# Substitutions in a minibinder against bacterial RNA 2',3'-cyclic phosphodiesterase

The target is bacterial RNA 2',3'-cyclic phosphodiesterase.

Target sequence: MIRCFIAIDLPGSLKKKIGEIQAKLKGSGADVKWVKPDNIHLTLKFLGEITPEKVEEVKASLDGISVKKMEISARNVGAFPSLKRPRVIWVGIEKGLEKLKDFSNIIEKEMQKIGFEKEKRSFKPHLTIGRVKSQRNIGNLVKEIGLIEEFETEPFIPEEFILMRSDLKPSGAEYTPIKKYRLI

Starting binder sequence: MERLIEELREALEDFKAGRIDSEELRDRLDEILFNHYEPSSDPDDGSFGAPKPGQSERTRQAMAYLDFFLLEYPDATDEELVDVIERLLR

The two are predicted to dock like this:
Amino acid sequence: MIRCFIAIDLPGSLKKKIGEIQAKLKGSGADVKWVKPDNIHLTLKFLGEITPEKVEEVKASLDGISVKKMEISARNVGAFPSLKRPRVIWVGIEKGLEKLKDFSNIIEKEMQKIGFEKEKRSFKPHLTIGRVKSQRNIGNLVKEIGLIEEFETEPFIPEEFILMRSDLKPSGAEYTPIKKYRLI
Amino acid sequence: MERLIEELREALEDFKAGRIDSEELRDRLDEILFNHYEPSSDPDDGSFGAPKPGQSERTRQAMAYLDFFLLEYPDATDEELVDVIERLLR
Repeated sequence: MIRCFIAIDLPGSLKKKIGEIQAKLKGSGADVKWVKPDNIHLTLKFLGEITPEKVEEVKASLDGISVKKMEISARNVGAFPSLKRPRVIWVGIEKGLEKLKDFSNIIEKEMQKIGFEKEKRSFKPHLTIGRVKSQRNIGNLVKEIGLIEEFETEPFIPEEFILMRSDLKPSGAEYTPIKKYRLI
Repeated sequence: MERLIEELREALEDFKAGRIDSEELRDRLDEILFNHYEPSSDPDDGSFGAPKPGQSERTRQAMAYLDFFLLEYPDATDEELVDVIERLLR
């Protein structure tokens, strides 16, 4: 069984900015497991754990996707689901929302044809940057998030989307591209 | 008996009965996940380490989906979360 997802990778400048935000938020002393900047990505669809044979079906299906390039920008820091008990820290998306939604719908349709259940929720693009493990010092974290000035990054234009393999090793998550697909 | 599946069932039953509220349900789901994965050995890694040994394929699939859902849908409503748990319990 192979744990797979479909994603867009981020430019190094955006990963660097997110690392700076994470460093600032670490000062809160909250019990957060921060995602390594190199592991931060924009998830389009989680495929779960699938057989190698199903991976080959996915690869063939994704080869048929033709989606135009789009501008994407990141915007602001959020923490949900509750202000009392934040569980996930993320960076939002501003530019590209409609085109990313259309792209997600194309992916959902193609994956449904080969037996994946269609996601019923609206696609909400975001960049997960941290996972809260406990509520220790959570008030400090919420305060620090509120001190981050509103921002929008320079737009970037991804050249590809990626079928990604995730392996959970003793050292943490290791992501390996299975196949990269060019946007047009 | 699948230990994670029973823990999910108990958490859902407690929530439906009003014994725990929405925040307590989400705390318990996180605890269930953390108890079925090894911690990462890298202190700067926000991910889990390897799944603990002896888990069935059904359990591993449920863990993977629950982990994804809690991480990627932090604004999910209680109804949406209950629906996910019920699907995992099938």

Every structure and effect on binding here is a prediction model's best guess, and none has been measured.

## Round 1: Y73H

Y73H is predicted to be tolerated, with no real gain or loss. The binder's loop tyrosine lies against target E119 and R121. Histidine gives up E119 but stays against R121 and hydrogen-bonds to it, which looks like an even trade. The starting design remains the current lead.

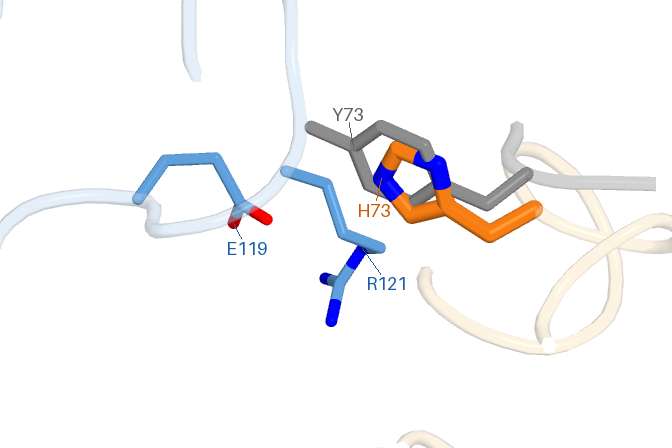
Y73H beside target E119 and R121, with the old side chain in gray, the new one in orange and target residues in blue. Throughout, dashed lines are the polar contacts of just the one model drawn; only those that persist from model to model count as bonds in the text.

## Round 2: P74A

The prediction for P74A is strongly advantageous, and it enters the current lead. Alanine touches the same hydrophobic target residues as proline, F80 and V88, but new contacts appear nearby. Binder Y65 and E72 hydrogen-bond to target E119 and T128, respectively, and binder D75 forms a salt bridge with target R121. Removing the proline ring may let this loop and the preceding helix settle more comfortably.

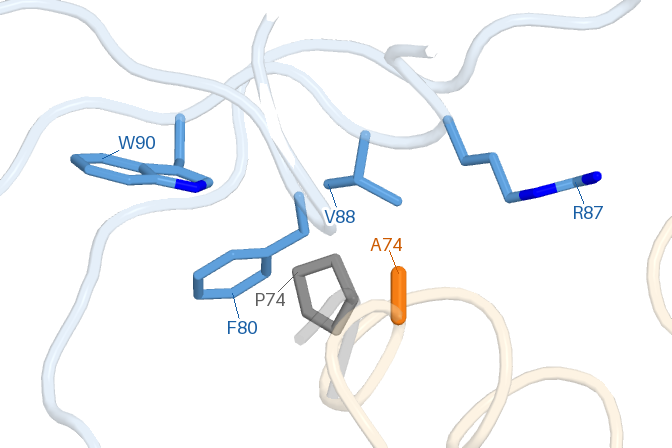
P74A with target F80, R87, V88 and W90.

## Round 3: A50V and A76E

Together, A50V and A76E are predicted to be severely damaging, and both are dropped. Binder A50 makes a backbone hydrogen bond with target K169, whereas valine instead leans on K169 and P170. In the same binder loop, Y37 loses target L168 and S40 loses target S171, so the branched side chain may displace the loop. Binder position 76 only grazes target R121 either way, though that does not clear it of blame.

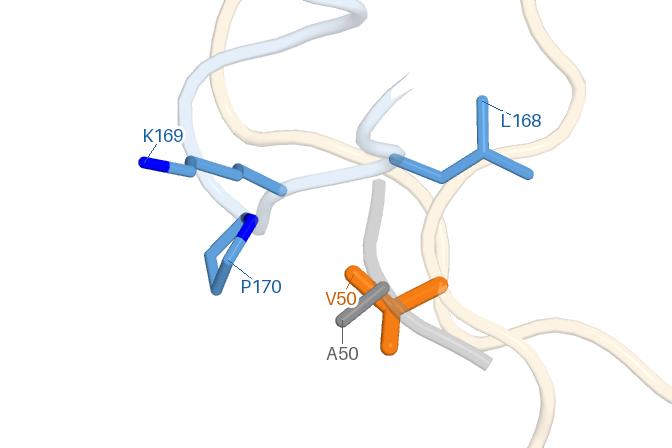
A50V alongside target L168, K169 and P170.

## Round 4: F69R

F69R is expected to be damaging and is not kept. The phenylalanine, on binder helix 3, rests against target R121. Arginine pairs with target E119 instead, while binder Y65 loses its hydrogen bond to that glutamate and its contact with target F46. The new salt bridge apparently does not repay the loss of these aromatic residues' interactions.

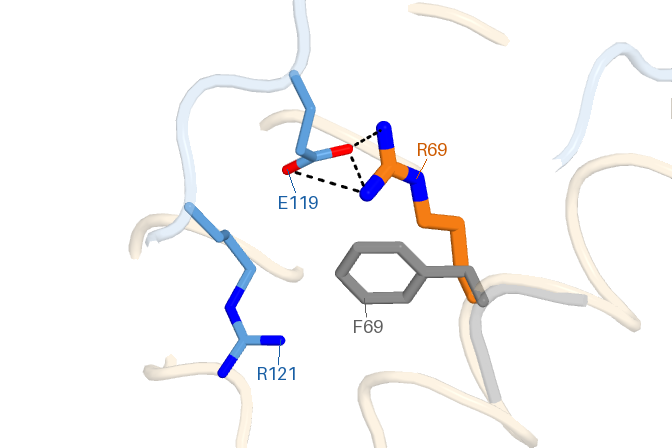
F69R near target E119 and R121.

## Round 5: F34E and G46A

The model finds F34E with G46A advantageous, and both join the current lead. On binder helix 2, F34 lies against target K133, while the glutamate has no consistent partner in this structure. In the binder's long loop, G46 offers a backbone hydrogen bond to target W34, and alanine brings a methyl group against target K33 and V35. Added packing and a stiffer loop could explain the gain, but neither substitution is tested alone.

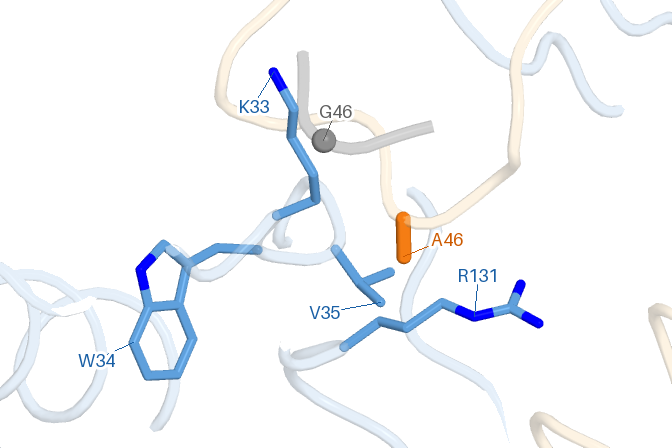
G46A among target K33, W34, V35 and R131.

## Round 6: D27N and F69P

Combining D27N with F69P is predicted to be very damaging, so the current lead stands. On binder helix 2, D27 forms salt bridges with target R85 and R87, and neutral asparagine manages only a hydrogen bond to the latter. Proline at binder position 69 loses target R121 and probably distorts helix 3, since it lacks a backbone amide hydrogen. Nearby, binder D67 loses its salt bridge to target R131. Either substitution could be costly.

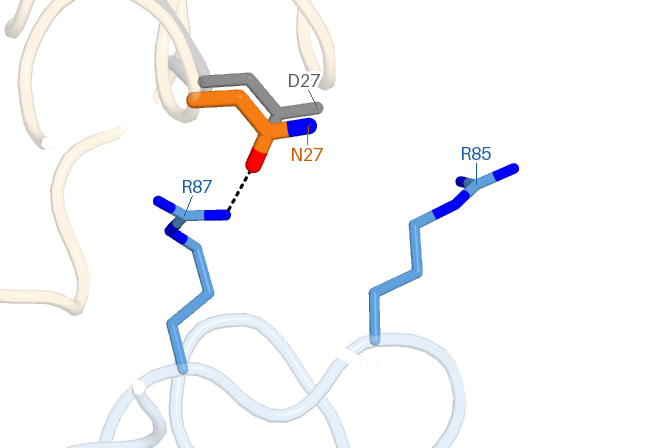
D27N facing target R85 and R87.

## Round 7: E23D and A50D

E23D and A50D are tolerated in the prediction but bring no advantage, and neither is kept. The shorter acid at binder position 23 retains its salt bridge with target R85 and adds one with target R87. Binder D50 touches target P170 but loses alanine's contact with K169, and its loop gives up salt bridges to target K26 and K36. The gains and losses may simply cancel.

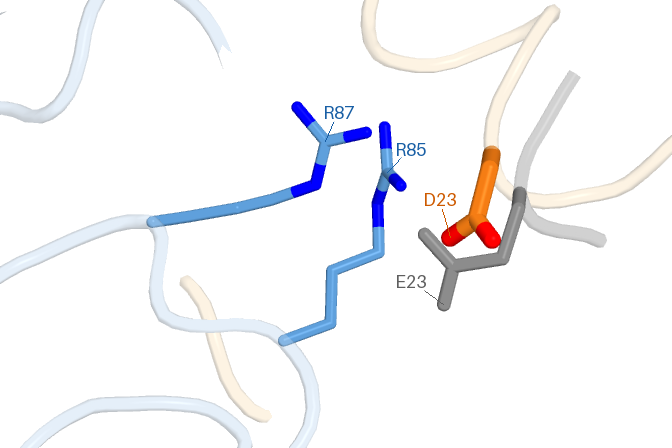
E23D next to target R85 and R87.

## Round 8: Y65R

Y65R is computed to be neutral, leaving the current lead unchanged. On binder helix 3, tyrosine contacts target F46 and hydrogen-bonds to target E119. Arginine exchanges these for a hydrogen bond to the backbone of F46, while binder F68 picks up target T43, which seems to be adequate compensation.

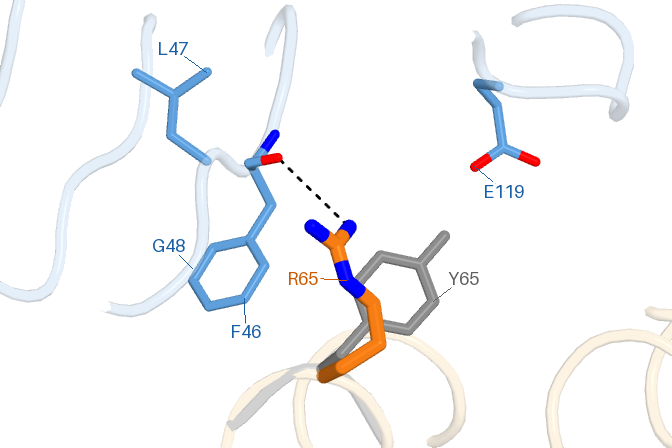
Y65R with target F46, L47, G48 and E119.

## Round 9: A74M

A damaging effect is predicted for A74M, so alanine stays. The binder's small methyl group reaches both target F80 and V88, whereas methionine keeps only F80. With proline also faring worse than alanine, I read this as a tight spot that suits a small side chain on an unconstrained backbone.

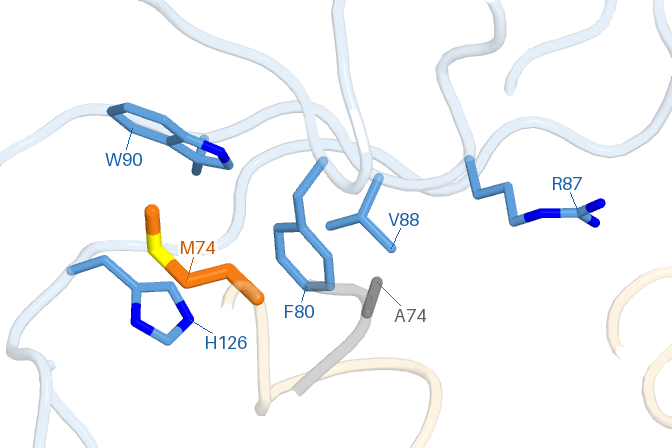
A74M among target F80, R87, V88, W90 and H126.

## Round 10: A50P and Y73N

A50P with Y73N is predicted to be advantageous, and this variant becomes the current lead. Binder P50 keeps alanine's contacts with target K169 and P170 and extends them to L168. Binder Y37 regains target L168, and binder S40 regains the backbone of target S171, as though proline holds the loop in a useful shape. Binder N73 leaves target E119 and hydrogen-bonds to R121, much as histidine does without benefit in round 1. That hints at a role for the proline, although the pair is never separated.

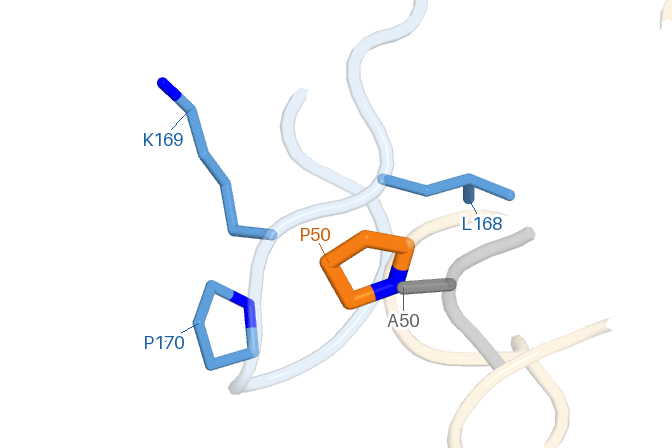
A50P beside target L168, K169 and P170.

## Round 11: R26E and F48L

R26E plus F48L comes out as damaging in the model and is set aside. Binder E26 keeps the arginine's contact with target R87 and adds salt bridges to target R85 and R87, which looks favorable. Binder position 48 only brushes the target, and leucine no longer reaches target R131 or A173. Binder S40 and P50 also lose target S171 and L168, respectively. The phenylalanine may support the loop's shape, but the charge reversal could carry its own cost.

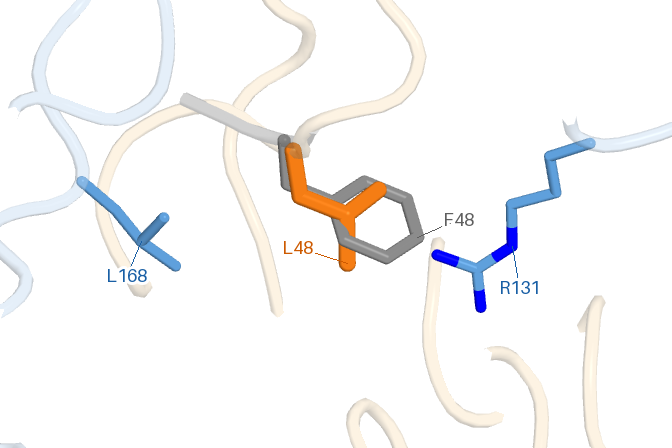
F48L near target R131 and L168.

## Round 12: P50F and A64D

Pairing P50F with A64D is predicted to be damaging, and the current lead holds. Binder F50 touches target L168, K169 and P170 just as proline does, yet binder Y37, S40 and D44 lose their respective contacts with target L168, S171 and W34, suggesting a shifted loop. On helix 3, binder D64 turns alanine's contact with target R3 into a salt bridge and touches target F46, but sits near the like charge of target E49. This round alone cannot apportion the loss.

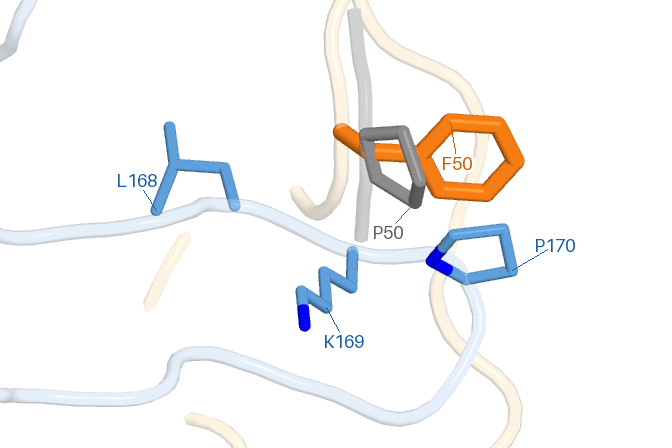
P50F against target L168, K169 and P170.

## Round 13: F68Y

F68Y is expected to be tolerated, without a gain that would carry it forward. Either ring on binder helix 3 rests against target F46, and the added hydroxyl finds no hydrogen-bonding partner on the target. The shared aromatic ring presumably does the work.

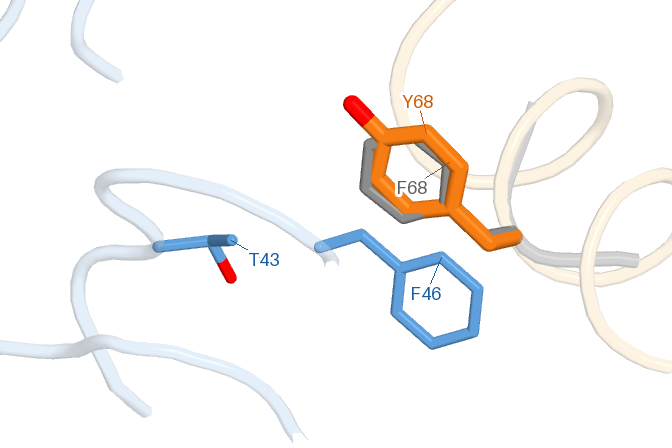
F68Y with target T43 and F46.

## Round 14: R60I

The model treats R60I as tolerated, with essentially no change, and arginine stays. On binder helix 3, isoleucine replaces the salt bridge to target E49 with simple packing, and binder Q61 also comes against that glutamate. The charge pair seems dispensable, perhaps because the new contacts make up for it.

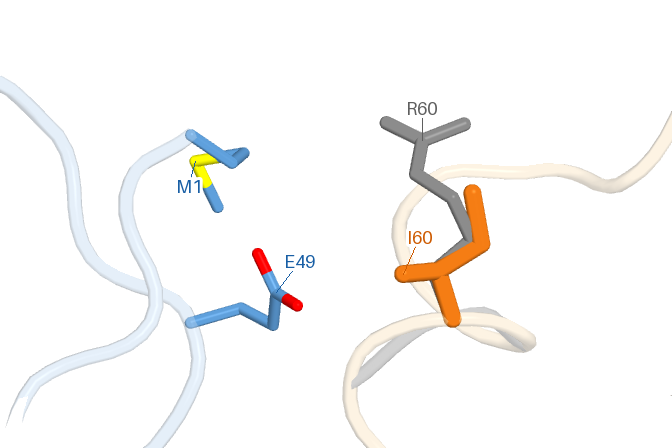
R60I beside target M1 and E49.

## Round 15: Y37A

Y37A is predicted to be damaging and is not adopted. The binder's tyrosine lies against target L168, whereas alanine makes no lasting contact. Further along the loop, binder S40 loses target S171 and binder D45 loses target K36. Other salt bridges form, but they apparently cannot replace a large ring anchoring the loop on a leucine.

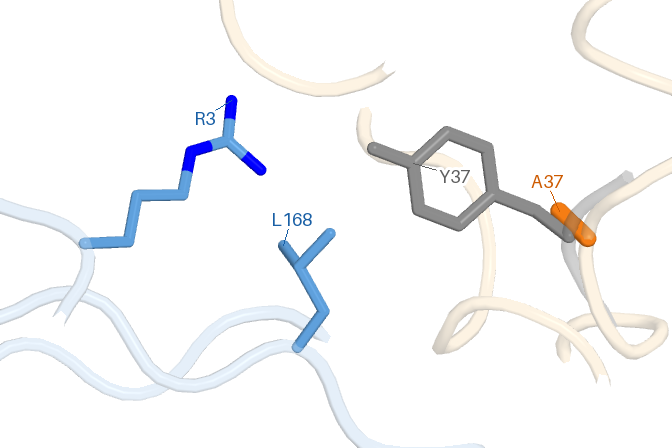
Y37A with target R3 and L168.

## Round 16: A64D and F68Y

Together, A64D and F68Y are predicted to be tolerated, and the current lead is unchanged. Binder D64 again pairs with target R3 and touches F46 while lying near E49, so attraction and repulsion may balance. Binder Y68 stays against target F46. Since F68Y alone is neutral, A64D looks neutral too, which points to P50F as the likelier cause of the loss in round 12.

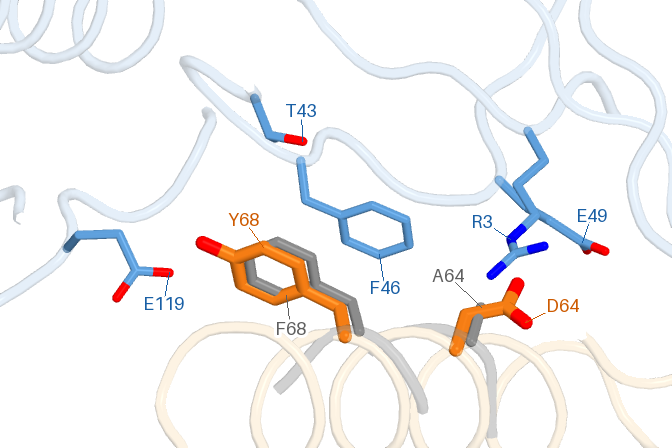
A64D and F68Y with target R3, T43, F46, E49 and E119.

## The final design: F34E, G46A, A50P, Y73N and P74A

The best design is the one from round 10, predicted to be far better than the start.

Final binder sequence: MERLIEELREALEDFKAGRIDSEELRDRLDEILENHYEPSSDPDDASFGPPKPGQSERTRQAMAYLDFFLLENADATDEELVDVIERLLR

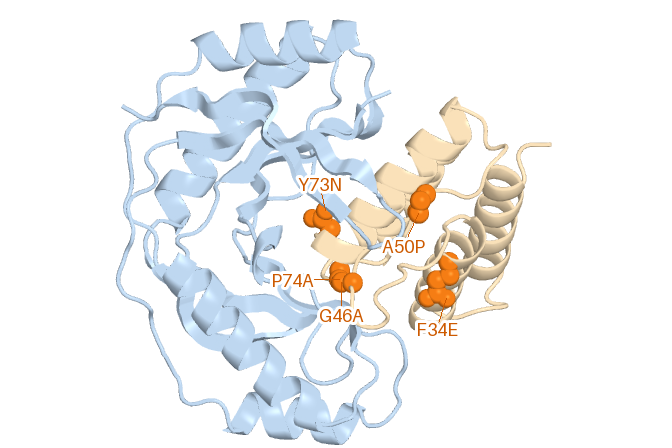
The whole final complex, with the target in pale blue, the binder in pale orange and side chains that differ from the start as orange spheres.

## What this target wants from a binder

The predictions favor acidic side chains facing the target's basic patches. Binder E23, D27 and D30 meet target R85 and R87, binder D67 meets target R3 and R131, and binder D75 meets target R121 and K124. Along helix 3, they favor aromatic rings at binder positions 68 and 69, against target F46 and R121, with binder E72 hydrogen-bonding to target H126 and T128. The clearest single preference is for alanine at binder position 74, against target F80 and V88.

In the binder's long loop, the predictions favor a large ring at 37 against target L168. They also favor binder A46 and P50, although these are supported only in combination with E34 and N73, respectively. Binder positions 60, 65 and 73, and probably 64, allow some variety.

The binder substitutions to avoid are proline or a long side chain at 74, arginine at 69 and truncation at 37. Paired substitutions also caution against proline within helix 3, neutralizing D27, and valine or phenylalanine at 50. Extra salt bridges are no guarantee of better predicted binding, especially when packing or loop contacts are lost along the way.